# An antibody Fv against a Bacillaceae endonuclease/exonuclease/phosphatase family protein

## The starting interface

The starting design, an antibody Fv, sat across helices, strands and a loop of its target, a Bacillaceae endonuclease/exonuclease/phosphatase family protein. Nothing here was measured: every structure and outcome is a prediction.

Target: MNNFAKKNVNNKAVILGDYNTGLSEDAQGVPFYGMEFMRNLLDLGWIDTWRYTHGNFSGYSWYSTKGNGFRIDHVFASPILYEVILESYFSHQERMSKISDHSVLIVELAI

Starting design: VH: EVQLQQSGTVLARPGASVKMSCEASGYTFTDDIMHWVKQRPGQGLEWIGAIDLENGDTSYIQKFKGKAKLTAVTSTTSVYMELSSLTNEDSAVYYCTLRLPPGSLYYWGQGTLVTVSA VL: EIVLTQSPVTLSVTPGDSVSLSCRASRDILRNLHWFQQTSHESPRLLIKYASHSASGIPSRFSGSGSGTDFTLSINSVETEDFGMYFCQQRYDTPYTFGGGTKLEIK

In silico complex, binder last:
Amino acid sequence: MNNFAKKNVNNKAVILGDYNTGLSEDAQGVPFYGMEFMRNLLDLGWIDTWRYTHGNFSGYSWYSTKGNGFRIDHVFASPILYEVILESYFSHQERMSKISDHSVLIVELAI
Amino acid sequence: EVQLQQSGTVLARPGASVKMSCEASGYTFTDDIMHWVKQRPGQGLEWIGAIDLENGDTSYIQKFKGKAKLTAVTSTTSVYMELSSLTNEDSAVYYCTLRLPPGSLYYWGQGTLVTVSA
Amino acid sequence: EIVLTQSPVTLSVTPGDSVSLSCRASRDILRNLHWFQQTSHESPRLLIKYASHSASGIPSRFSGSGSGTDFTLSINSVETEDFGMYFCQQRYDTPYTFGGGTKLEIK
């Protein structure tokens, strides 16, 4: 992942998926393993699209059996794409209806 | 369609508290953050704070910490804002506003006028 | 807190004139800068989102540009309905501050 991120940071690119990690502000419970992965992406200039549209608010895509929330689903956009980020948000209906144990992350880009 | 209906005009005395409401109707389950904005007569817009409608998390500008309190009622789509220790500086129109990510739609309530006078 | 400085404070023009309104941020906010219009005693309405993207139903005479710290709202050929207040807001980080506003008034 870091190799792809370094190779493509100056290209129009996105990196998406369930990273099973995040930063400290993305977890209500036990700290994540692998937070350095997220910091490395941000240090390279990749844009966490959900964080970009939500500032320092909390939001979670998955909940533990204890009820602690975690944001572990992310879409990162390369810096050149920041001008076209319109929306990045979770649809929680899929998780709340039990179709999935994760909320769906939806990103809208102009083009 | 989404509509934001705010409570009516409030006349209050200095030192009192006021609690106003904003009811959202017609919205769906997404990450929705309701924002609150103050506008004194003939003046600009001032962001007060916001509340996450799913989890109740709040954020305030420093000036309004301890002054404004946002609460959400989970069984309805209603948000309340309480302003405490009112002064003449609190006389303003207060708006609730909601941005829904699908379609990037912006919704504003009609505003609640608060007048503080001795 | 991110400070937004709008200029000019007041802009007096004749209908048909083209104008530019400035918003400058105290730090880099990428393109997370949004423009609102408030005409008369009604609630503000969104004109431009993310620096340059028109909101639904906004006349094409309104356009936005800029990134980083310097942003511009342009109105090409001002119409009588355009007179009123214009505010920028950043949504890069809380608190989501507004600029002080620019009043567009008839000369």

Binder residues are marked HC (heavy chain) or LC (light chain), numbered sequentially along each chain; unmarked residues are the target's. HC D31 hydrogen-bonded to W50, H54, H92 and the F90 backbone, while the third HC loop lay over E87 and Y89. The LC covered Y52, Y82, E83 and L86, and both chains met at F57. Each step was compared with the reference, the best design so far.

## Around target F57

Step 1 made HC D52Y and HC P102S. The aspartate had grazed S58, and the proline had rested on Y89. The predicted binding outlook was positive, and this became the reference. The tyrosine lay along F57, S58 and G59, while the serine only brushed Y89. A broad ring probably covered the target loop better, though neither change was tested alone.

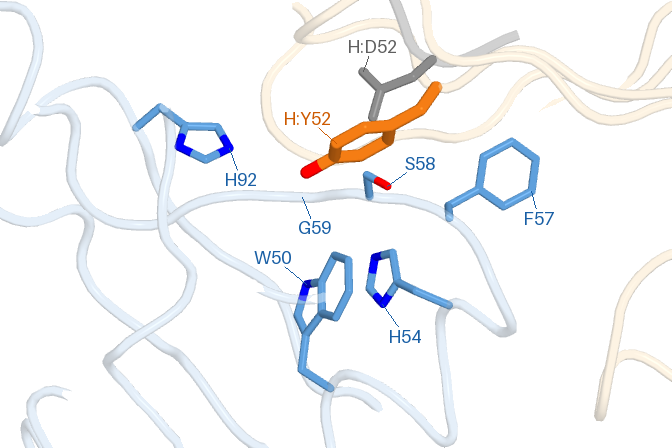
HC D52Y near target F57, S58 and G59, with the old side chain gray, the new one orange and target residues blue. Here and below, any dashes link polar atoms that lie close in one sampled model; some don't hold up in repeat predictions, and the text doesn't count them.

Step 2 combined HC I33W and LC R91H. The isoleucine had packed against H54 and F57; the arginine had skimmed target Y52. The computed binding verdict was strongly unfavorable. No reliable pose emerged, so crowding by the bulky tryptophan remained only a guess.

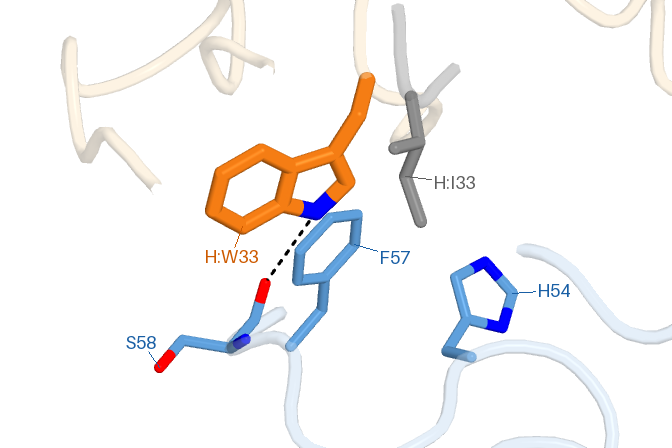
HC I33W beside target H54, F57 and S58.

Step 3 tried HC A50S and LC Y96L. Both old residues had touched F57, and the tyrosine had also hydrogen-bonded to the H54 backbone. The predicted effect on binding was severely detrimental. The complex could not be placed with confidence. Removing a ring or adding polarity beside the greasy F57 could each have been costly.

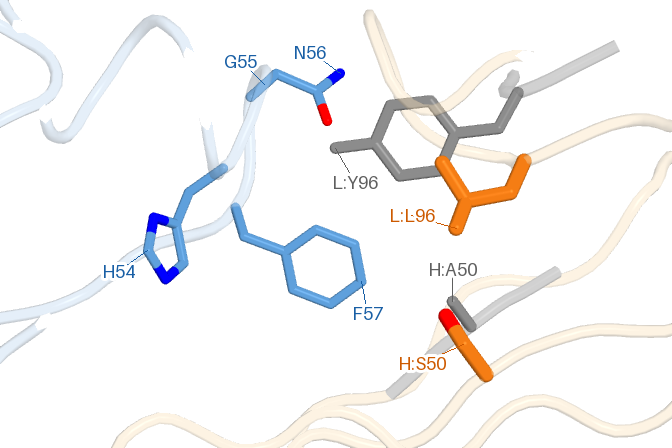
LC Y96L and HC A50S with target H54, G55, N56 and F57.

## Target Y52, H54 and their neighbors

Step 4 paired HC I33L, at the contact with H54 and F57, with LC R31F. The arginine had lain against Y82 and E83, its backbone bonded to target Y52. The result was predicted to bind about as tightly as the reference, which stayed. Phenylalanine kept the arginine's contacts, suggesting that charge was dispensable there. Leucine held F57 but lost H54.

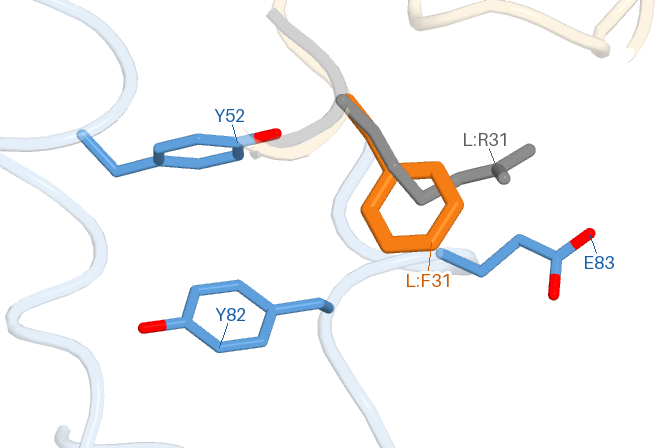
LC R31F among target Y52, Y82 and E83.

Step 5 made HC T30F and LC Y50H. The threonine had grazed H92, and the tyrosine had covered target Y52 and L86. Predicted binding moved in neither direction, and neither change was kept. Phenylalanine reached Y89 and S91, and histidine bonded to the L86 backbone, but LC N32 lost its hydrogen bonds to target Y52. Gains and losses may have cancelled.

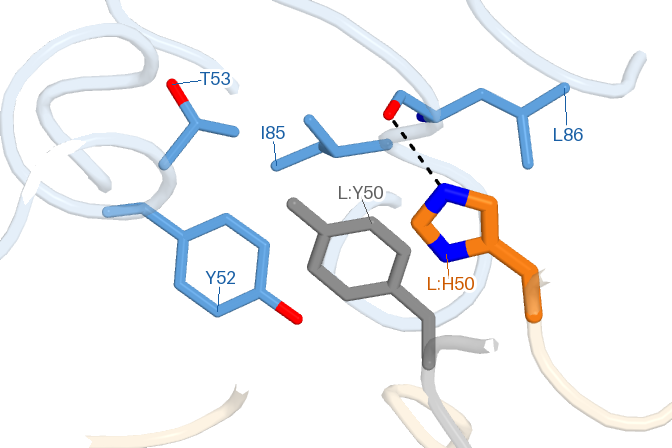
LC Y50H near target Y52, T53, I85 and L86.

Step 6 introduced HC Y52H and LC N32W. The tyrosine had covered F57 through G59, and the asparagine had packed against and hydrogen-bonded to target Y52. The predicted binding outlook was sharply negative. Without a trustworthy pose the cause was unclear, although tryptophan could hardly have mimicked a small amide.

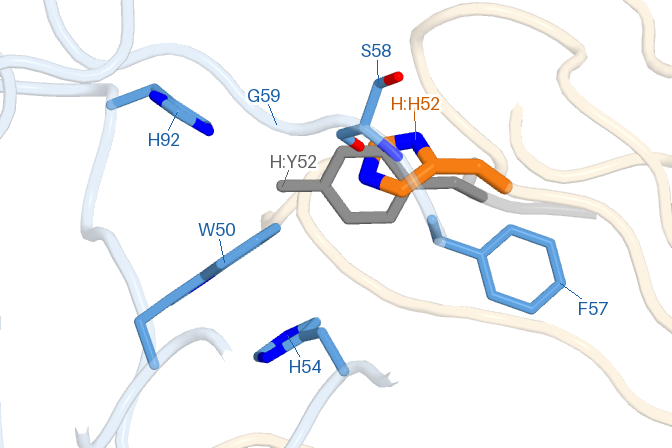
HC Y52H with target F57, S58, G59 and H92.

Step 7 tested HC D31E and HC S104F. The aspartate had bonded to W50, H54 and the F90 backbone, and the serine to E87. The computed verdict on binding was unfavorable. Glutamate kept W50 and H54 but lost the F90 bond, while phenylalanine traded the E87 bond for packing on L86. Short polar side chains seemed to fit these sites better.

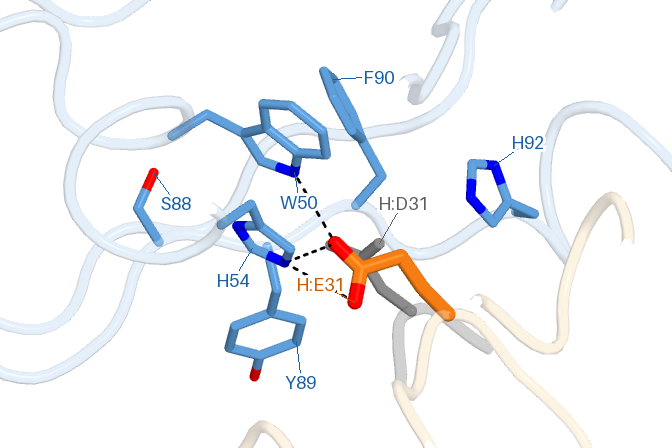
HC D31E among target W50, H54, Y89 and F90.

Step 8 combined LC R31Y, beside target Y52, Y82 and E83, with LC Y96F, where the tyrosine had touched F57 and bonded to the H54 backbone. The modelled effect on binding was favorable, and both changes entered the reference. LC Y31 preserved the arginine's contacts, LC F96 packed against G55 and F57, and LC Y92 gained contact with target Y52. Alongside step 3, this hinted that the ring at LC 96 mattered more than its hydroxyl.

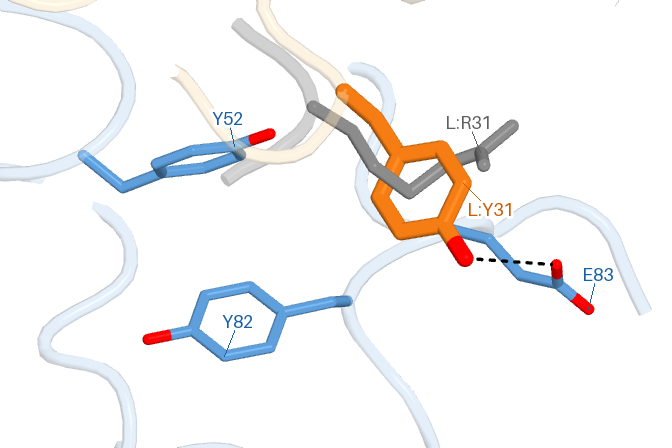
LC R31Y against target Y52, Y82 and E83.

## The third HC loop and the target's strands

Step 9 made HC I33H, against H54 and F57, and HC P101H, where proline had rested on E87 and Y89. This binder was expected to hold about as tightly as the reference, which stayed. HC H33 kept its partners; HC H101 additionally reached T53 and H54, hydrogen-bonding to H54 and E87. However, the second HC loop lost contacts with F57 and S58, perhaps offsetting the gain.

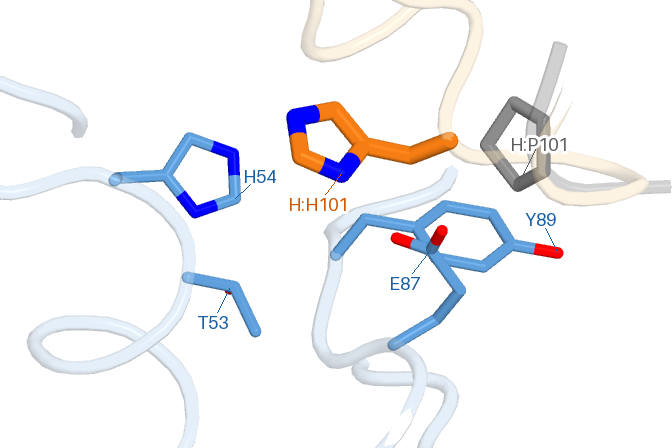
HC P101H with target T53, H54, E87 and Y89.

Step 10 paired HC R99K with HC P101Y. The arginine had formed a salt bridge with E87, and the proline had touched E87 and Y89. Predicted binding moved upward, making this the reference. Lysine kept the salt bridge. Tyrosine spanned T53, H54, E87 and Y89 and hydrogen-bonded to the T53 backbone, plausibly filling space between helix and strand that proline had left open.

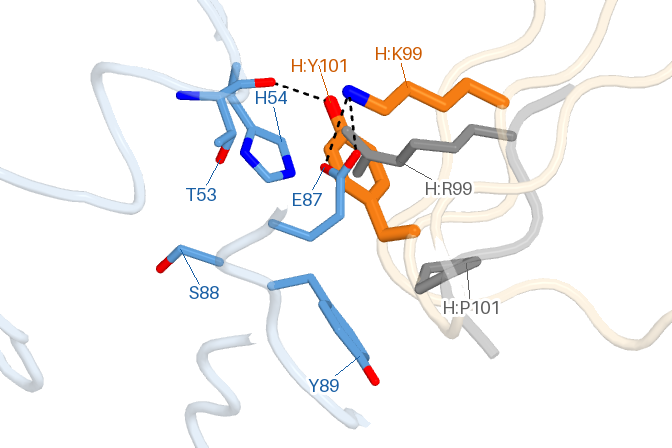
HC P101Y and HC R99K near target T53, H54, E87 and Y89.

## The rim of the interface

Step 11 tried HC G103Y and LC S52G, whose old residues had only brushed E108 and E83, respectively. The predicted binding outlook was neutral, and the reference stood. Neither replacement made lasting contact with the target, so these positions probably contributed little.

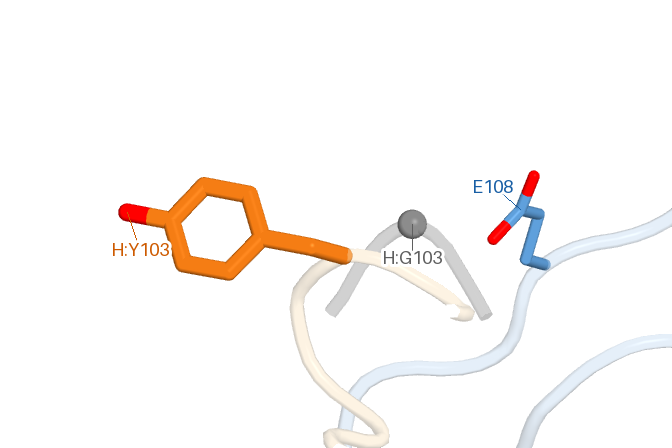
HC G103Y and target E108.

Step 12 made HC T30I and HC D57N. The threonine had skimmed H92; the aspartate had touched F57 and bonded to the S58 backbone. The computed binding verdict was neutral, so neither was retained. Isoleucine reached M96, and asparagine kept F57 but lost the S58 bond. HC D31 exchanged W50 and H54 for H92, suggesting that it could find alternative partners.

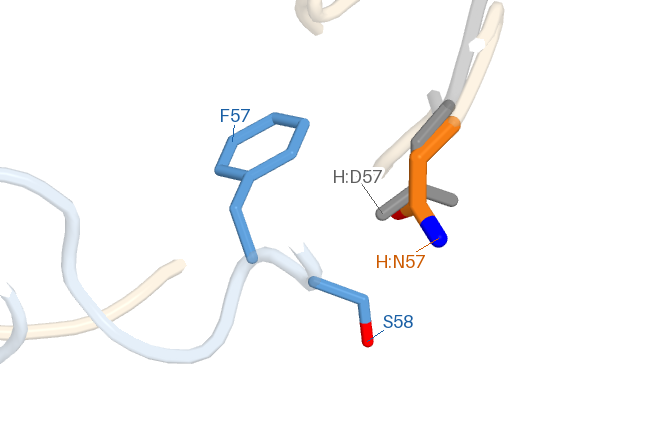
HC D57N beside target F57 and S58.

## Between target H54 and Y89

Step 13 combined HC Y101P and LC Y92G. The HC tyrosine had bridged T53 and H54 to E87 and Y89, and the LC tyrosine had packed against target Y52. The predicted effect on binding was heavily detrimental. Proline touched only Y89, glycine made no steady contact, and LC N32 lost a backbone bond to target Y52. Stripping rings from separate patches probably compounded the damage.

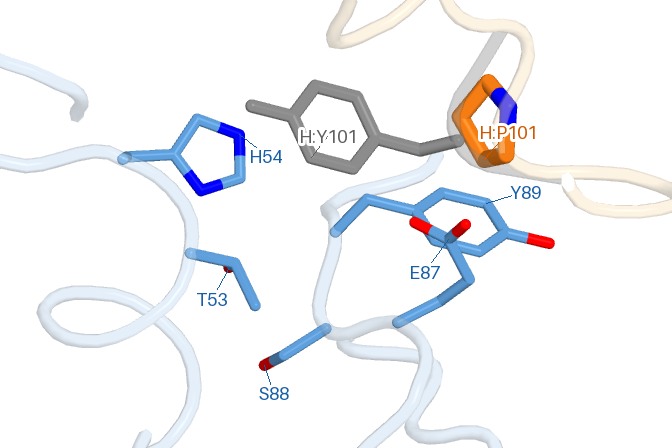
HC Y101P with target T53, H54, E87 and Y89.

Step 14 tested HC D31F and HC S102T. The aspartate had bonded to W50, H54 and F90, and the serine had rested on Y89. The result was predicted to be a far looser binder than the reference. Phenylalanine found no stable partner, threonine merely grazed Y89, and HC Y101 lost T53 and H54. HC D32 picked up H54, apparently too little to replace the lost polar network.

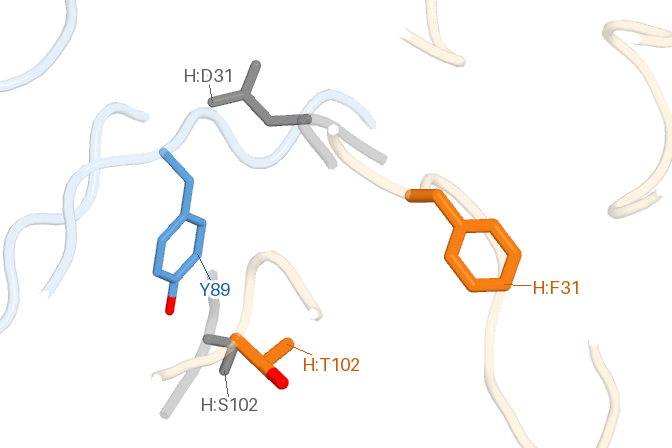
HC D31F and HC S102T near target Y89, with the old binder laid onto the new pose.

Step 15 made HC Y101P and LC F96Y, replacing the ring that spanned H54 to Y89 and the one against G55 and F57. Predicted binding moved downward. LC Y96 regained its bond to the H54 backbone but lost G55, and proline again held only Y89. Together with steps 10 and 13, this pointed toward tyrosine at HC 101, without isolating it.

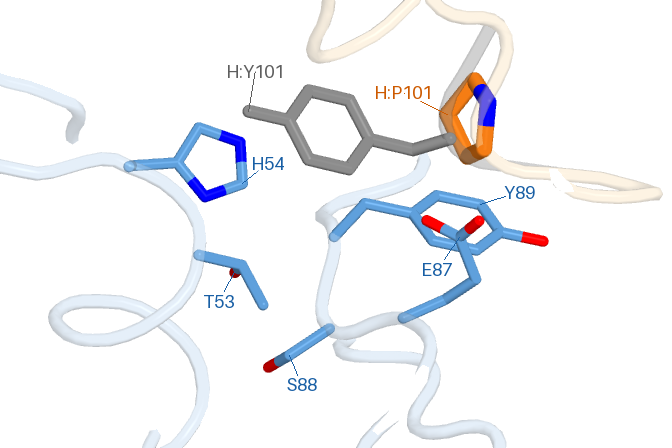
HC Y101P beside target T53, H54, E87 and Y89.

## What the target wants

The best design came from step 10 and carried HC D52Y, HC R99K, HC P101Y, HC P102S, LC R31Y and LC Y96F. It was predicted to bind far better than the start, with moderate confidence in the modelled interface.

Final design: VH: EVQLQQSGTVLARPGASVKMSCEASGYTFTDDIMHWVKQRPGQGLEWIGAIYLENGDTSYIQKFKGKAKLTAVTSTTSVYMELSSLTNEDSAVYYCTLKLYSGSLYYWGQGTLVTVSA VL: EIVLTQSPVTLSVTPGDSVSLSCRASRDILYNLHWFQQTSHESPRLLIKYASHSASGIPSRFSGSGSGTDFTLSINSVETEDFGMYFCQQRYDTPFTFGGGTKLEIK

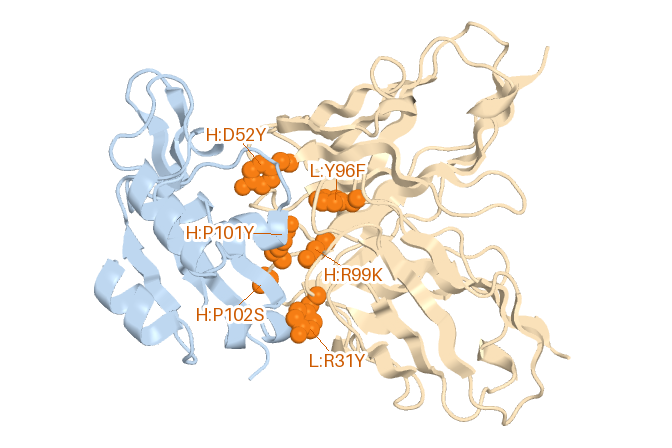
The final complex, with the target pale blue, the binder pale orange and side chains that differ from the start as orange spheres.

Because changes came in pairs, individual preferences remain inferences. The predictions favored aromatic cover: tyrosine at HC 52 and phenylalanine at LC 96 around F57, tyrosine at HC 101 between H54 and Y89, and tyrosines at LC 31 and LC 92 near Y82 and target Y52. They also favored short polar residues at HC D31, HC S104 and LC N32, and a positive charge at HC 99 facing E87.

HC 33 tolerated medium-sized side chains, while added bulk at HC 30 or HC 103 brought no evident gain. The predictions argued against large aromatics at HC 31, HC 33, HC 104 and LC 32, and against removing the aromatic rings at HC 101, LC 92 and LC 96.